User: The target is a hemerythrin-like domain-containing protein from Penicillium.

Target sequence: MSIKNYLNLCLEFCENLETRHKIEETRIFPYLATRMPAFANQDQLIQQHEVIHKGLERFESHVRNCLRGNTDLRWNEIKDILDALGTTLWEHLDDEVKELGAEQTRKYWSKKDMSRIPM

Starting nanobody, numbered sequentially along the chain: DVQLVESGGGLVQAGGSLGLSCAASGTSKGFDYMGWYRQAPGKQREMVATSIVGYPPLYADSAKGRFTISRDNAKNTVYLQMNSLKPEDTAVYYCNYLREIRRYRYELYWGQGTQVTVSS

Predicted structure:
Amino acid sequence: MSIKNYLNLCLEFCENLETRHKIEETRIFPYLATRMPAFANQDQLIQQHEVIHKGLERFESHVRNCLRGNTDLRWNEIKDILDALGTTLWEHLDDEVKELGAEQTRKYWSKKDMSRIPM
Amino acid sequence: DVQLVESGGGLVQAGGSLGLSCAASGTSKGFDYMGWYRQAPGKQREMVATSIVGYPPLYADSAKGRFTISRDNAKNTVYLQMNSLKPEDTAVYYCNYLREIRRYRYELYWGQGTQVTVSS
């Protein structure tokens, strides 16, 4: 894989994660909130995503600067950015798994209800 | 700059009805993602109804069949018609608006709330 192809995959990752958060905030979390109290706290859910957005902005900006030739590609710097973002992302995903785990999902939702989650 | 002003709260007997409204202003964009939430004393704030332009409205199970969210886009106003009210519906009712401030980034705005009290 070329360095340019790798950096473009990083941009795709950023776009995909931002798109996921948009759908969660505007569609999925309101739907889950109809029955699940954890998803009615919109301020907290948006704030959790805001922390990830800031990490993604830092990562995306560095990647774009490398692609434009505005800075040298330094692998330790990319690793440091990804490690910080990864810590935040893992914490957020752990919270979502706890609230959306199979036991919690079965507590509130049928198999049919899950197929109707808006996307 | 964004302002949400709720009205229509008050005291009502169990079994009665109230209509709430939330007038929104302060942006050139449409008010696409609006909802009603409520908070009773000593309880967490909970979702009541959500209106997303282009999609069917969403209701909490406790509101379904009794409450109806609607909107008048010409007035930038969202409504909550509450029928068959129960003492358990007593709460401060808040309107909110999820504003897209740039691509993929949202800010949440709340009104000041309107008190609904349902007496037995």
């Amino acid at each position: 894989m070329s360095i340019k192809n790798y950096l473009n995959l990083c941009l795709e990752f950023c776009e995909n994660l931002e798109t996921r958060h948009k759908i969660e905030e505007t569609r999925i979390f309101p739907y889950l909130a109809t029955r699940m109290p954890a998803f009615a706290n919109q301020d907290q859910l948006i704030q959790q995503h805001e922390v990830i957005h800031k990490g993604l902005e830092r990562f995306e900006s560095h990647v774009r600067n490398c692609l434009r030739g505005n800075t040298d590609l330094r692998w330790n710097e990319i690793k440091d950015i990804l490690d910080a973002l990864g810590t935040t992302l893992w914490e957020h995903l752990d919270d979502e798994v706890k609230e959306l785990g199979a036991e919690q999902t079965r507590k509130y939702w049928s198999k049919k209800d899950m197929s109707r989650i808006p996307m | 700059d964004v302002q949400l002003v709720e009205s229509g709260g008050g005291l009502v007997q169990a079994g009665g009805s109230l209509g709430l409204s939330c007038a929104a202003s302060g942006t050139s964009k449409g008010f696409d993602y609006m909802g009603w939430y409520r908070q009773a004393p000593g309880k967490q704030r909970e979702m009541v109804a959500t209106s997303i332009v282009g999609y069917p409205p969403l209701y909490a199970d406790s509101a379904k069949g009794r409450f109806t969210i609607s909107r008048d886009n010409a007035k930038n106003t969202v409504y909550l018609q509450m029928n068959s009210l129960k003492p358990e519906d007593t709460a401060v009712y808040y309107c909110n608006y999820l504003r897209e401030i740039r691509r993929y980034r949202y800010e949440l705005y709340w009104g000041q709330g309107t008190q609904v009290t349902v007496s037995s």

Expert: All structures and binding effects here are computed predictions, not experimental measurements.

User: What happens with R103K and R105K in the nanobody's CDR3?

Expert: They bring a large predicted loss, so the starting design remains the running best. Arg103 forms a salt bridge with the target's Glu15, while Arg105 bridges to its Glu50 and Glu57 and rests against His53. Lysine keeps the charge but is shorter and offers fewer hydrogen bonds. That may matter, though the variant has no reliable placement on the target, and neither swap can be singled out.

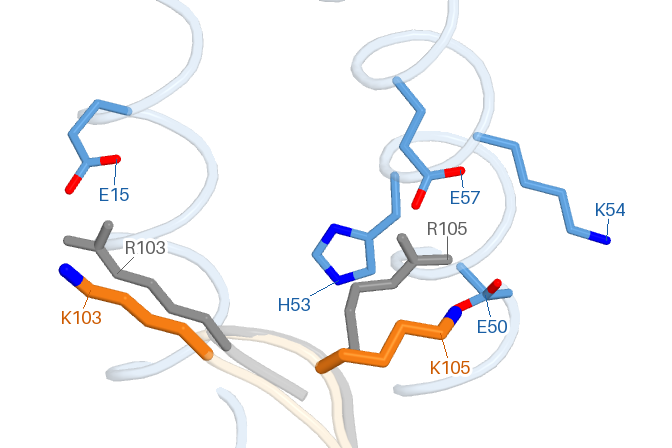
R103K and R105K overlaid on the earlier pose near Glu15, Glu50 and Glu57, with old side chains gray, new ones orange and target residues blue. In every panel, a dashed line is a polar contact in that particular model; the text follows the consensus of the predictions, so the two can differ.

User: What about N96I with Y104I, also in CDR3?

Expert: The predicted loss is large. Asn96 hydrogen-bonds to the target's Gln42. Tyr104 hydrogen-bonds to target Glu15 and Thr19 and lies against Glu15, Glu18 and Lys22. An isoleucine side chain cannot make these polar bonds, which may be why no dependable binding arrangement emerges.

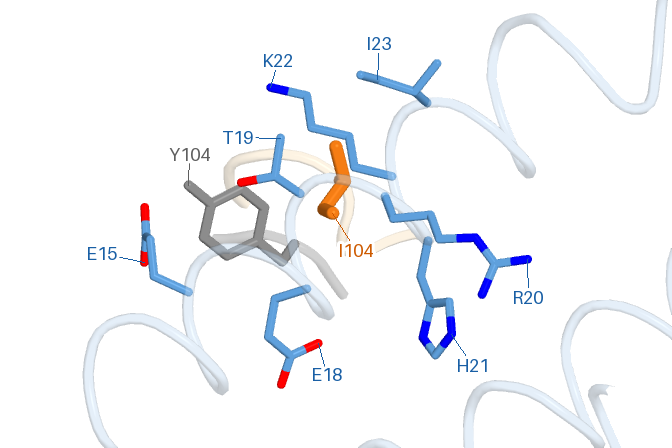
Y104I overlaid on the earlier pose near target Glu15, Glu18, Thr19 and Lys22.

User: And E100Q alone?

Expert: This CDR3 swap gives a large predicted loss, leaving the nanobody's position uncertain. Glu100 has no consistent contact with the target, so the contacts do not explain it. Glutamine is similar in size, which suggests that the negative charge matters.

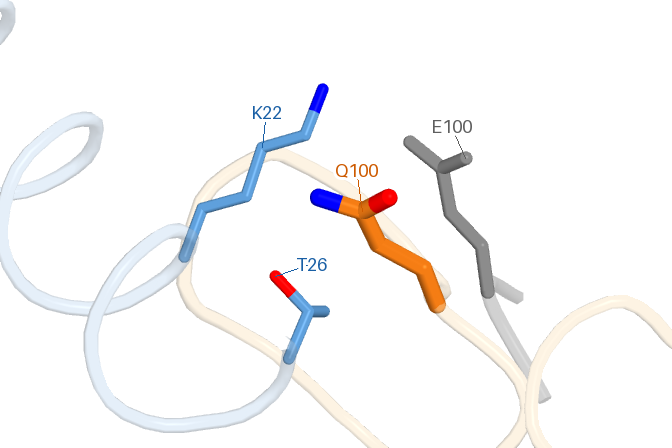
E100Q overlaid on the earlier pose near target Lys22 and Thr26.

User: How does Y59D in CDR2 fare with R105T?

Expert: The prediction is essentially unchanged, and the running best stays. Tyr59 only grazes the target's Thr34, and Asp59 grazes its Tyr31 instead. Thr105 makes no lasting contact, giving up the arginine's salt bridges.

The nanobody also shifts. Its Met47 trades target Ala33 for Pro30 and Tyr31, its Ile52 meets target Arg27, and its Tyr37 stops packing against target Ala40 and Gln42. The new contacts may offset the lost ones, so Arg105 appears dispensable in this setting.

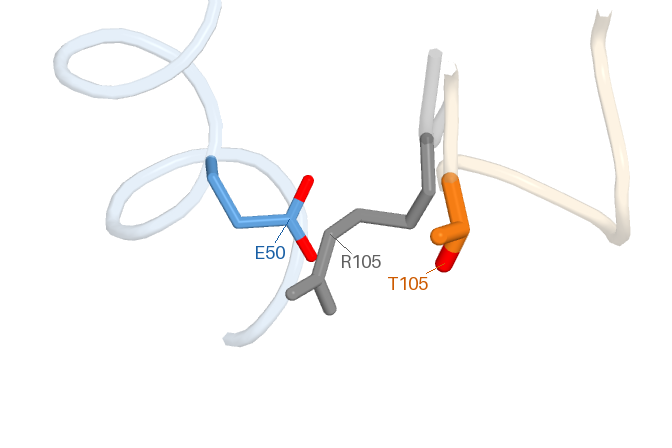
R105T near target Glu50, with the old binder overlaid on the new pose.

User: What does Y59Q do by itself?

Expert: It makes no appreciable predicted difference and is not kept. Gln59 brushes the target's Thr34 just as tyrosine does, although the nanobody's Leu98 loses its packing against target Glu25. Position 59 seems peripheral to the interface.

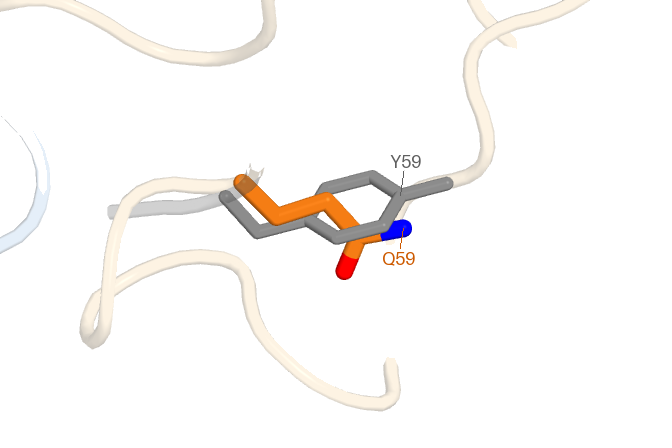
Y59Q, with no target residue close enough to be drawn.

User: And L108R in CDR3?

Expert: That is a predicted loss. Leu108 nestles against the target's Gln42, Asp43 and Ile46. Arginine might seem a good partner for Asp43, but the variant finds no trustworthy fit. A long, charged side chain probably covers the greasy Ile46 less well.

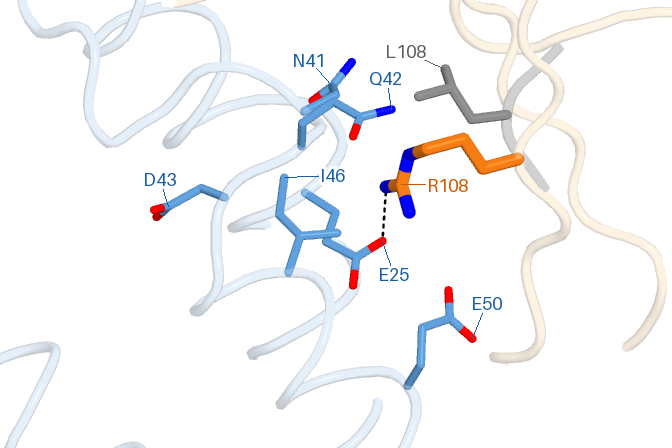
L108R near target Gln42, Asp43 and Ile46.

User: What comes of Y55E in CDR2 with Y106W in CDR3?

Expert: A large predicted loss follows. Tyr55 packs against and hydrogen-bonds to the target's Arg27, while Tyr106 lies on its Lys22 and Thr26. Glutamate could pair with Arg27 but gives up the ring's flat surface, and tryptophan adds bulk at 106. With no settled arrangement to inspect, either could be responsible.

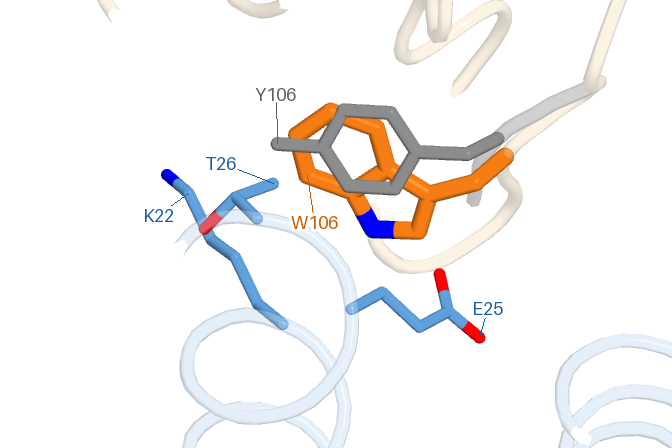
Y106W near target Lys22, Glu25 and Thr26.

User: How about Y59S with R105F?

Expert: The pair shows a large predicted loss and cannot be placed reliably. Tyr59 has little contact to lose, while phenylalanine replaces Arg105's salt bridges with a nonpolar ring near the target's Glu50 and Glu57. Since the Thr105 variant holds level without those bridges, the ring may be more troublesome than the missing charge, though Ser59 could contribute.

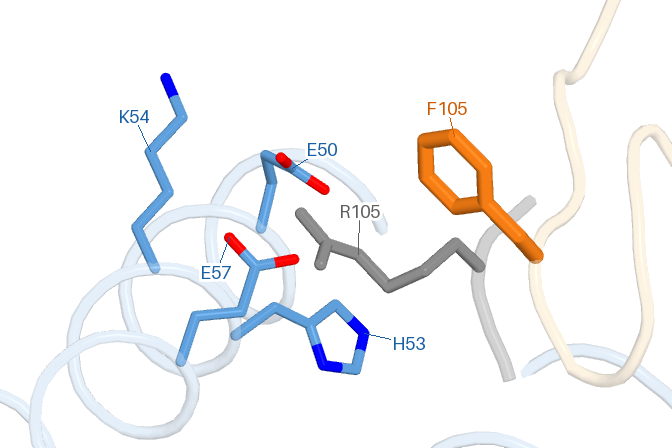
R105F overlaid on the earlier pose near target Glu50, His53 and Glu57.

User: And Y55N with R105Y?

Expert: Here too the predicted loss is large, with no clear docking position. Asn55 can hydrogen-bond but offers the target's Arg27 much less surface than tyrosine. Tyr105 puts a large, uncharged ring by the acidic target residues that arginine pairs with. Their effects cannot be separated.

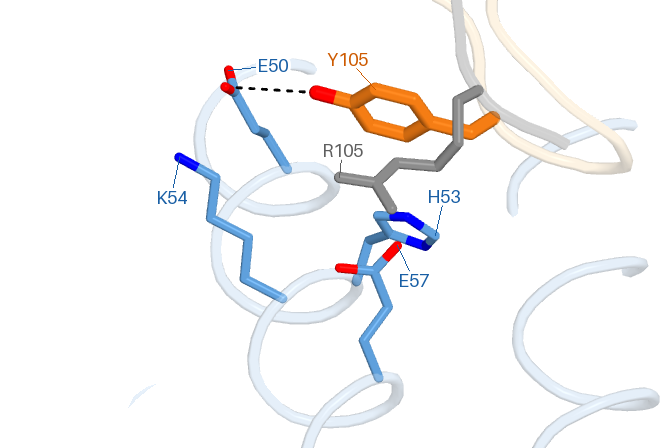
R105Y near target Glu50, His53 and Glu57.

User: What do Y59I and R103Y do?

Expert: They produce a large predicted loss and an unresolved placement. Tyrosine cannot reproduce Arg103's salt bridge to the target's Glu15. That is the likelier cause, given how lightly Tyr59 meets the target, but Ile59 is not tested alone.

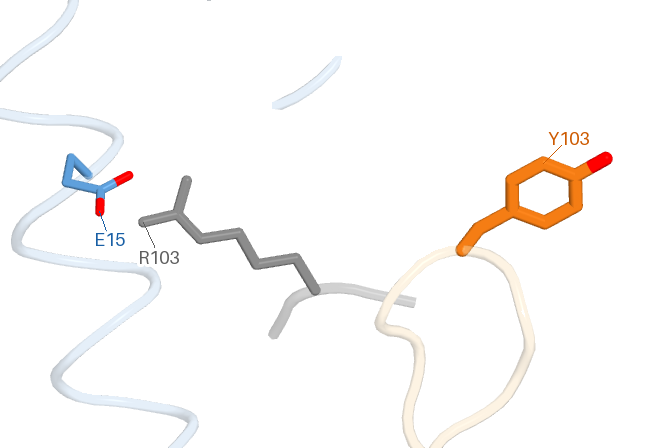
R103Y overlaid on the earlier pose near target Glu15.

User: What about Y55W with E100Q?

Expert: The result is a large predicted loss, without a dependable fit. Tryptophan replaces the tyrosine on the target's Arg27 with a broader ring. However, E100Q causes a large loss alone, so this variant says little about Trp55.

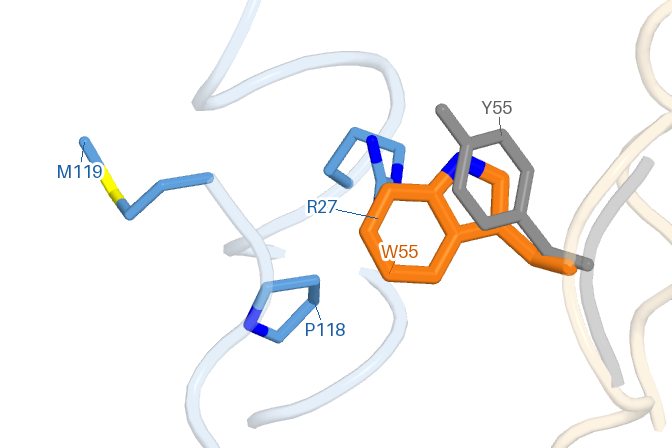
Y55W overlaid on the earlier pose near target Arg27, Pro118 and Met119.

User: And Y104D with L108K?

Expert: This variant registers a predicted loss, and its position on the target is uncertain. Asp104 replaces a well-packed ring with a negative charge near the target's Glu15 and Glu18, which may repel it. Lys108, like the earlier arginine, puts a charge where leucine covers target Ile46. Both could hurt.

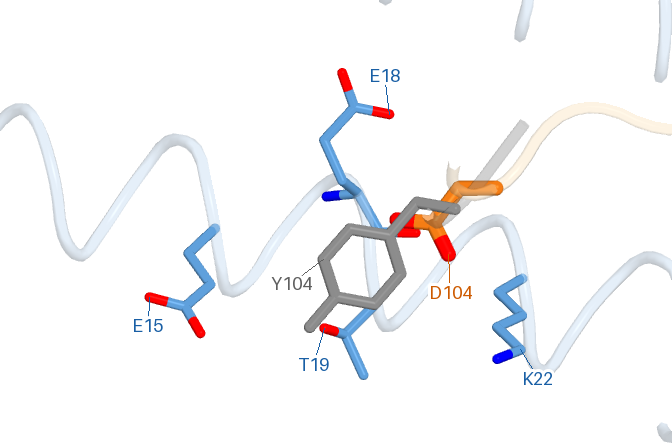
Y104D near target Glu15, Glu18, Thr19 and Lys22.

User: How does Y33I in CDR1 turn out?

Expert: On its own it causes a large predicted loss. Tyr33 rests on the target's Thr26. The variant has no well-defined arrangement, but the shorter, branched isoleucine may fail to fill the ring's space or to support the neighboring nanobody loops.

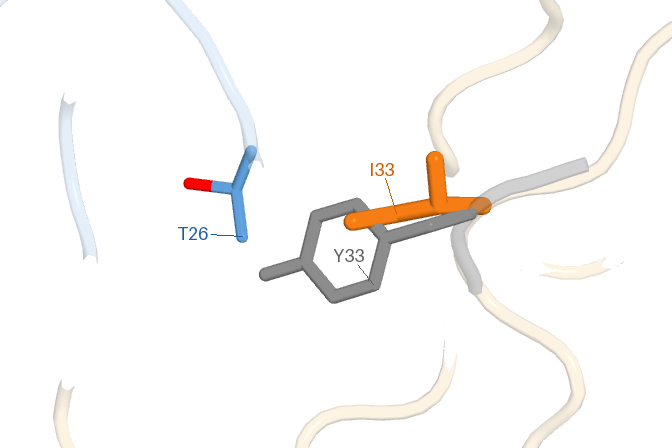
Y33I overlaid on the earlier pose near target Thr26.

User: What happens when Y55W comes with Y106R?

Expert: This is a predicted gain, and the variant becomes the running best. Trp55 loses tyrosine's hydrogen bond to the target's Arg27 but still packs there, and extends to Pro118 and Met119 at the target's chain end. Arg106 keeps the packing on target Lys22, exchanges Thr26 for Glu25, and forms salt bridges with Glu18 and Glu25. A broader ring and a charge suited to this acidic helix could both help.

Elsewhere, the nanobody's Ile52 meets target Arg27 and its Glu100 forms a salt bridge with target Lys22. Its Tyr104 leaves target Glu15 and Lys22, and its Lys64 comes near the like-charged target Arg35.

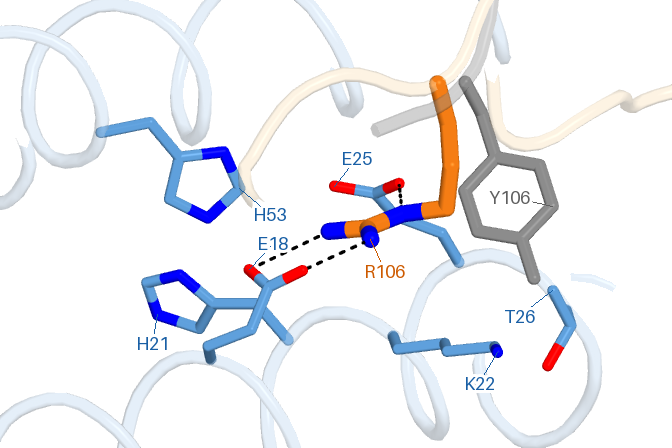
Y106R near target Glu18, Lys22, Glu25 and Thr26.

User: From there, what about Y104R with R106Y?

Expert: The predicted loss against the new running best is large, with no reliable placement. Tyr104 now packs against the target's Glu18, His53, Leu56, Glu57 and Glu60, hydrogen-bonding to Glu60 and, through backbone bonds, to Glu18 and His53. Arginine there may fit less snugly, while Tyr106 forfeits the salt bridges to target Glu18 and Glu25. The loop's overall charge is unchanged, so where the charge and ring sit appears to matter.

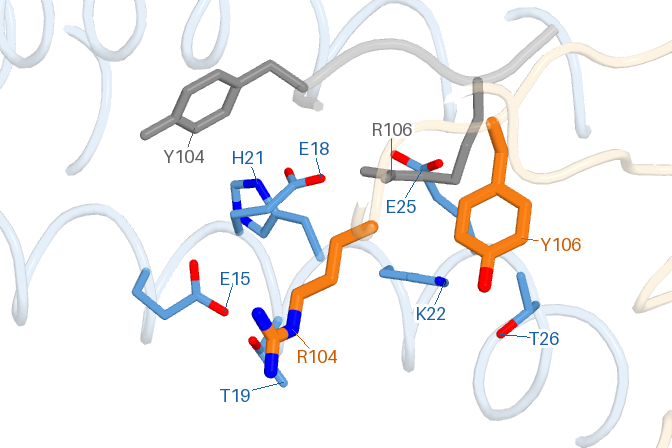
Y104R and R106Y overlaid on the earlier pose near target Glu18, Lys22 and Glu25.

User: And L98K with R106K?

Expert: Together these CDR3 swaps give a large predicted loss and no settled fit. Leu98 packs against the target's Glu25 and Thr26, where lysine may bury a charge awkwardly. Lys106 stays positive but may not span target Glu18 and Glu25 as arginine's broad tip does. Neither is isolated.

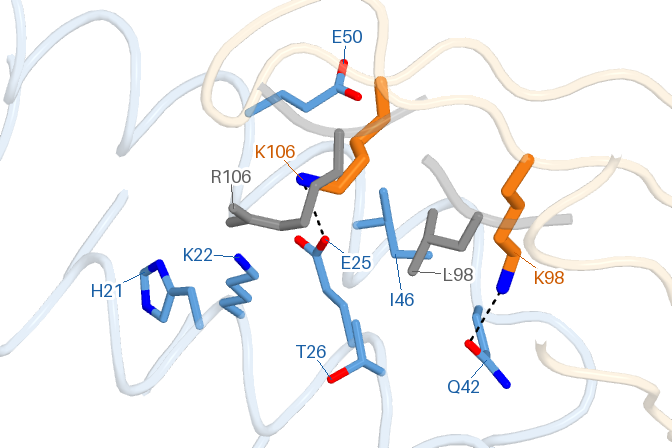
L98K and R106K near target Lys22, Glu25 and Thr26.

User: What does D32L in CDR1 do?

Expert: It yields a predicted gain and joins the running best. Asp32 scarcely reaches the target's Lys22, whereas Leu32 packs against Lys22 and Thr26. Leucine probably suits the hydrocarbon stem of the lysine and the methyl group of the threonine. The gain comes even though the nanobody's Tyr37 and Asn96 lose their hydrogen bonds to target Gln42.

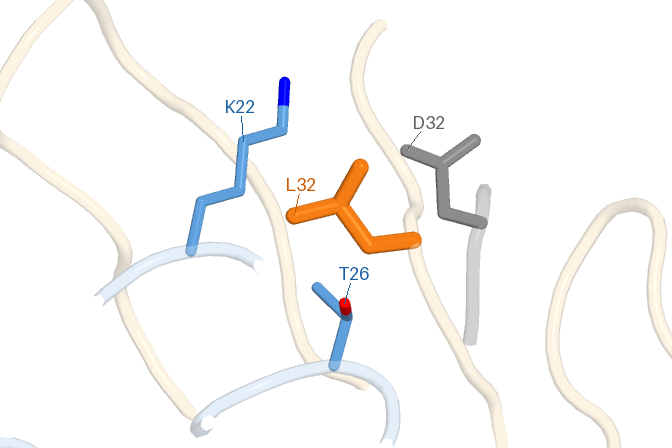
D32L near target Lys22 and Thr26.

User: How about R103K with R105H?

Expert: The pair earns a predicted gain, and both swaps are carried forward. By now Arg103 forms salt bridges with the target's Glu15 and Glu60, close to the like-charged target Arg64. Lys103 keeps all of this and adds packing against target Glu18. His105 replaces a salt bridge to target Glu50 with a hydrogen bond, so a compact polar ring seems sufficient there.

R103K also appears in the first variant's large loss, with a different partner swap and background. Its value may depend on context, and neither swap can claim this gain alone.

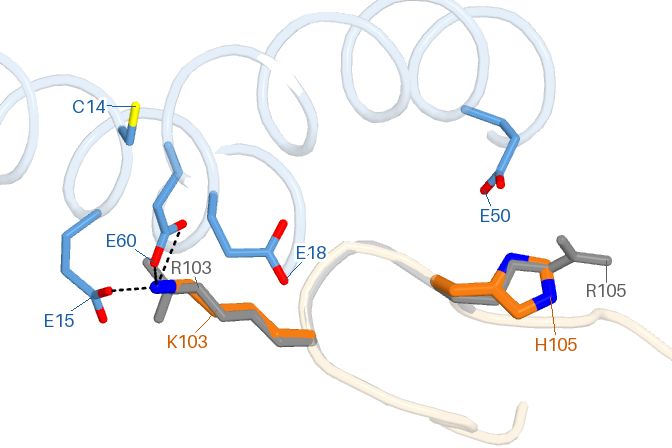
R103K and R105H near target Glu15, Glu18, Glu50 and Glu60.

User: And R106G with L108I?

Expert: They lead to a large predicted loss, so the running best stands. Glycine removes Arg106's salt bridges to the target's Glu18 and Glu25 and may loosen the loop. Isoleucine stays hydrophobic but changes the shape presented to target Gln42, Asp43 and Ile46. Glycine is the more drastic change, although without a dependable arrangement the cause remains uncertain.

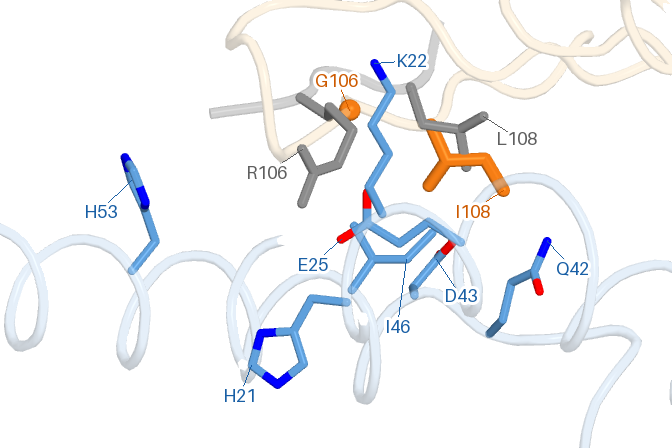
R106G and L108I near target Lys22, Glu25, Gln42, Asp43 and Ile46.

User: Which design is best overall?

Expert: The one carrying D32L, Y55W, R103K, R105H and Y106R. It shows a large predicted gain over the start, and its interface is modelled with confidence.

Final sequence: DVQLVESGGGLVQAGGSLGLSCAASGTSKGFLYMGWYRQAPGKQREMVATSIVGWPPLYADSAKGRFTISRDNAKNTVYLQMNSLKPEDTAVYYCNYLREIRKYHRELYWGQGTQVTVSS

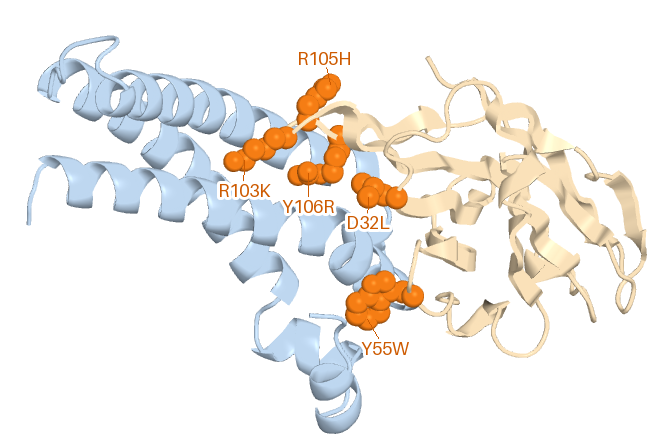
The whole final complex, with the target pale blue, the binder pale orange and side chains that differ from the start as orange spheres.

User: What does this target want from a binder?

Expert: The predictions favor well-placed positive charges in CDR3 facing the target's acidic helices: Lys103 toward Glu15 and Glu60, and Arg106 toward Glu18 and Glu25. Between them, the nanobody's Tyr104 supplies a ring against target His53 and Leu56, and its His105 offers a polar partner for target Glu50. The nanobody's Glu100, which ends up paired with target Lys22, is best left negative.

They also favor hydrophobic or aromatic packing: Leu32, Tyr33 and Leu98 around the target's Thr26, Trp55 against its Arg27 and Pro118, and Leu108 against its Ile46. Unvaried nanobody residues complete the interface, with Tyr37, Arg45 and Trp110 around target Gln42 and Asp43, and Met47, Leu58 and Asp61 along the target helix from Pro30 to Arg35.

The clearest things to avoid, each a predicted loss alone, are isoleucine at 33, glutamine at 100 and arginine at 108. Paired swaps also argue, less firmly, against removing the ring at 55 or 104, dropping the charge at 103 or the arginine at 106, and placing lysine at 98 or phenylalanine or tyrosine at 105.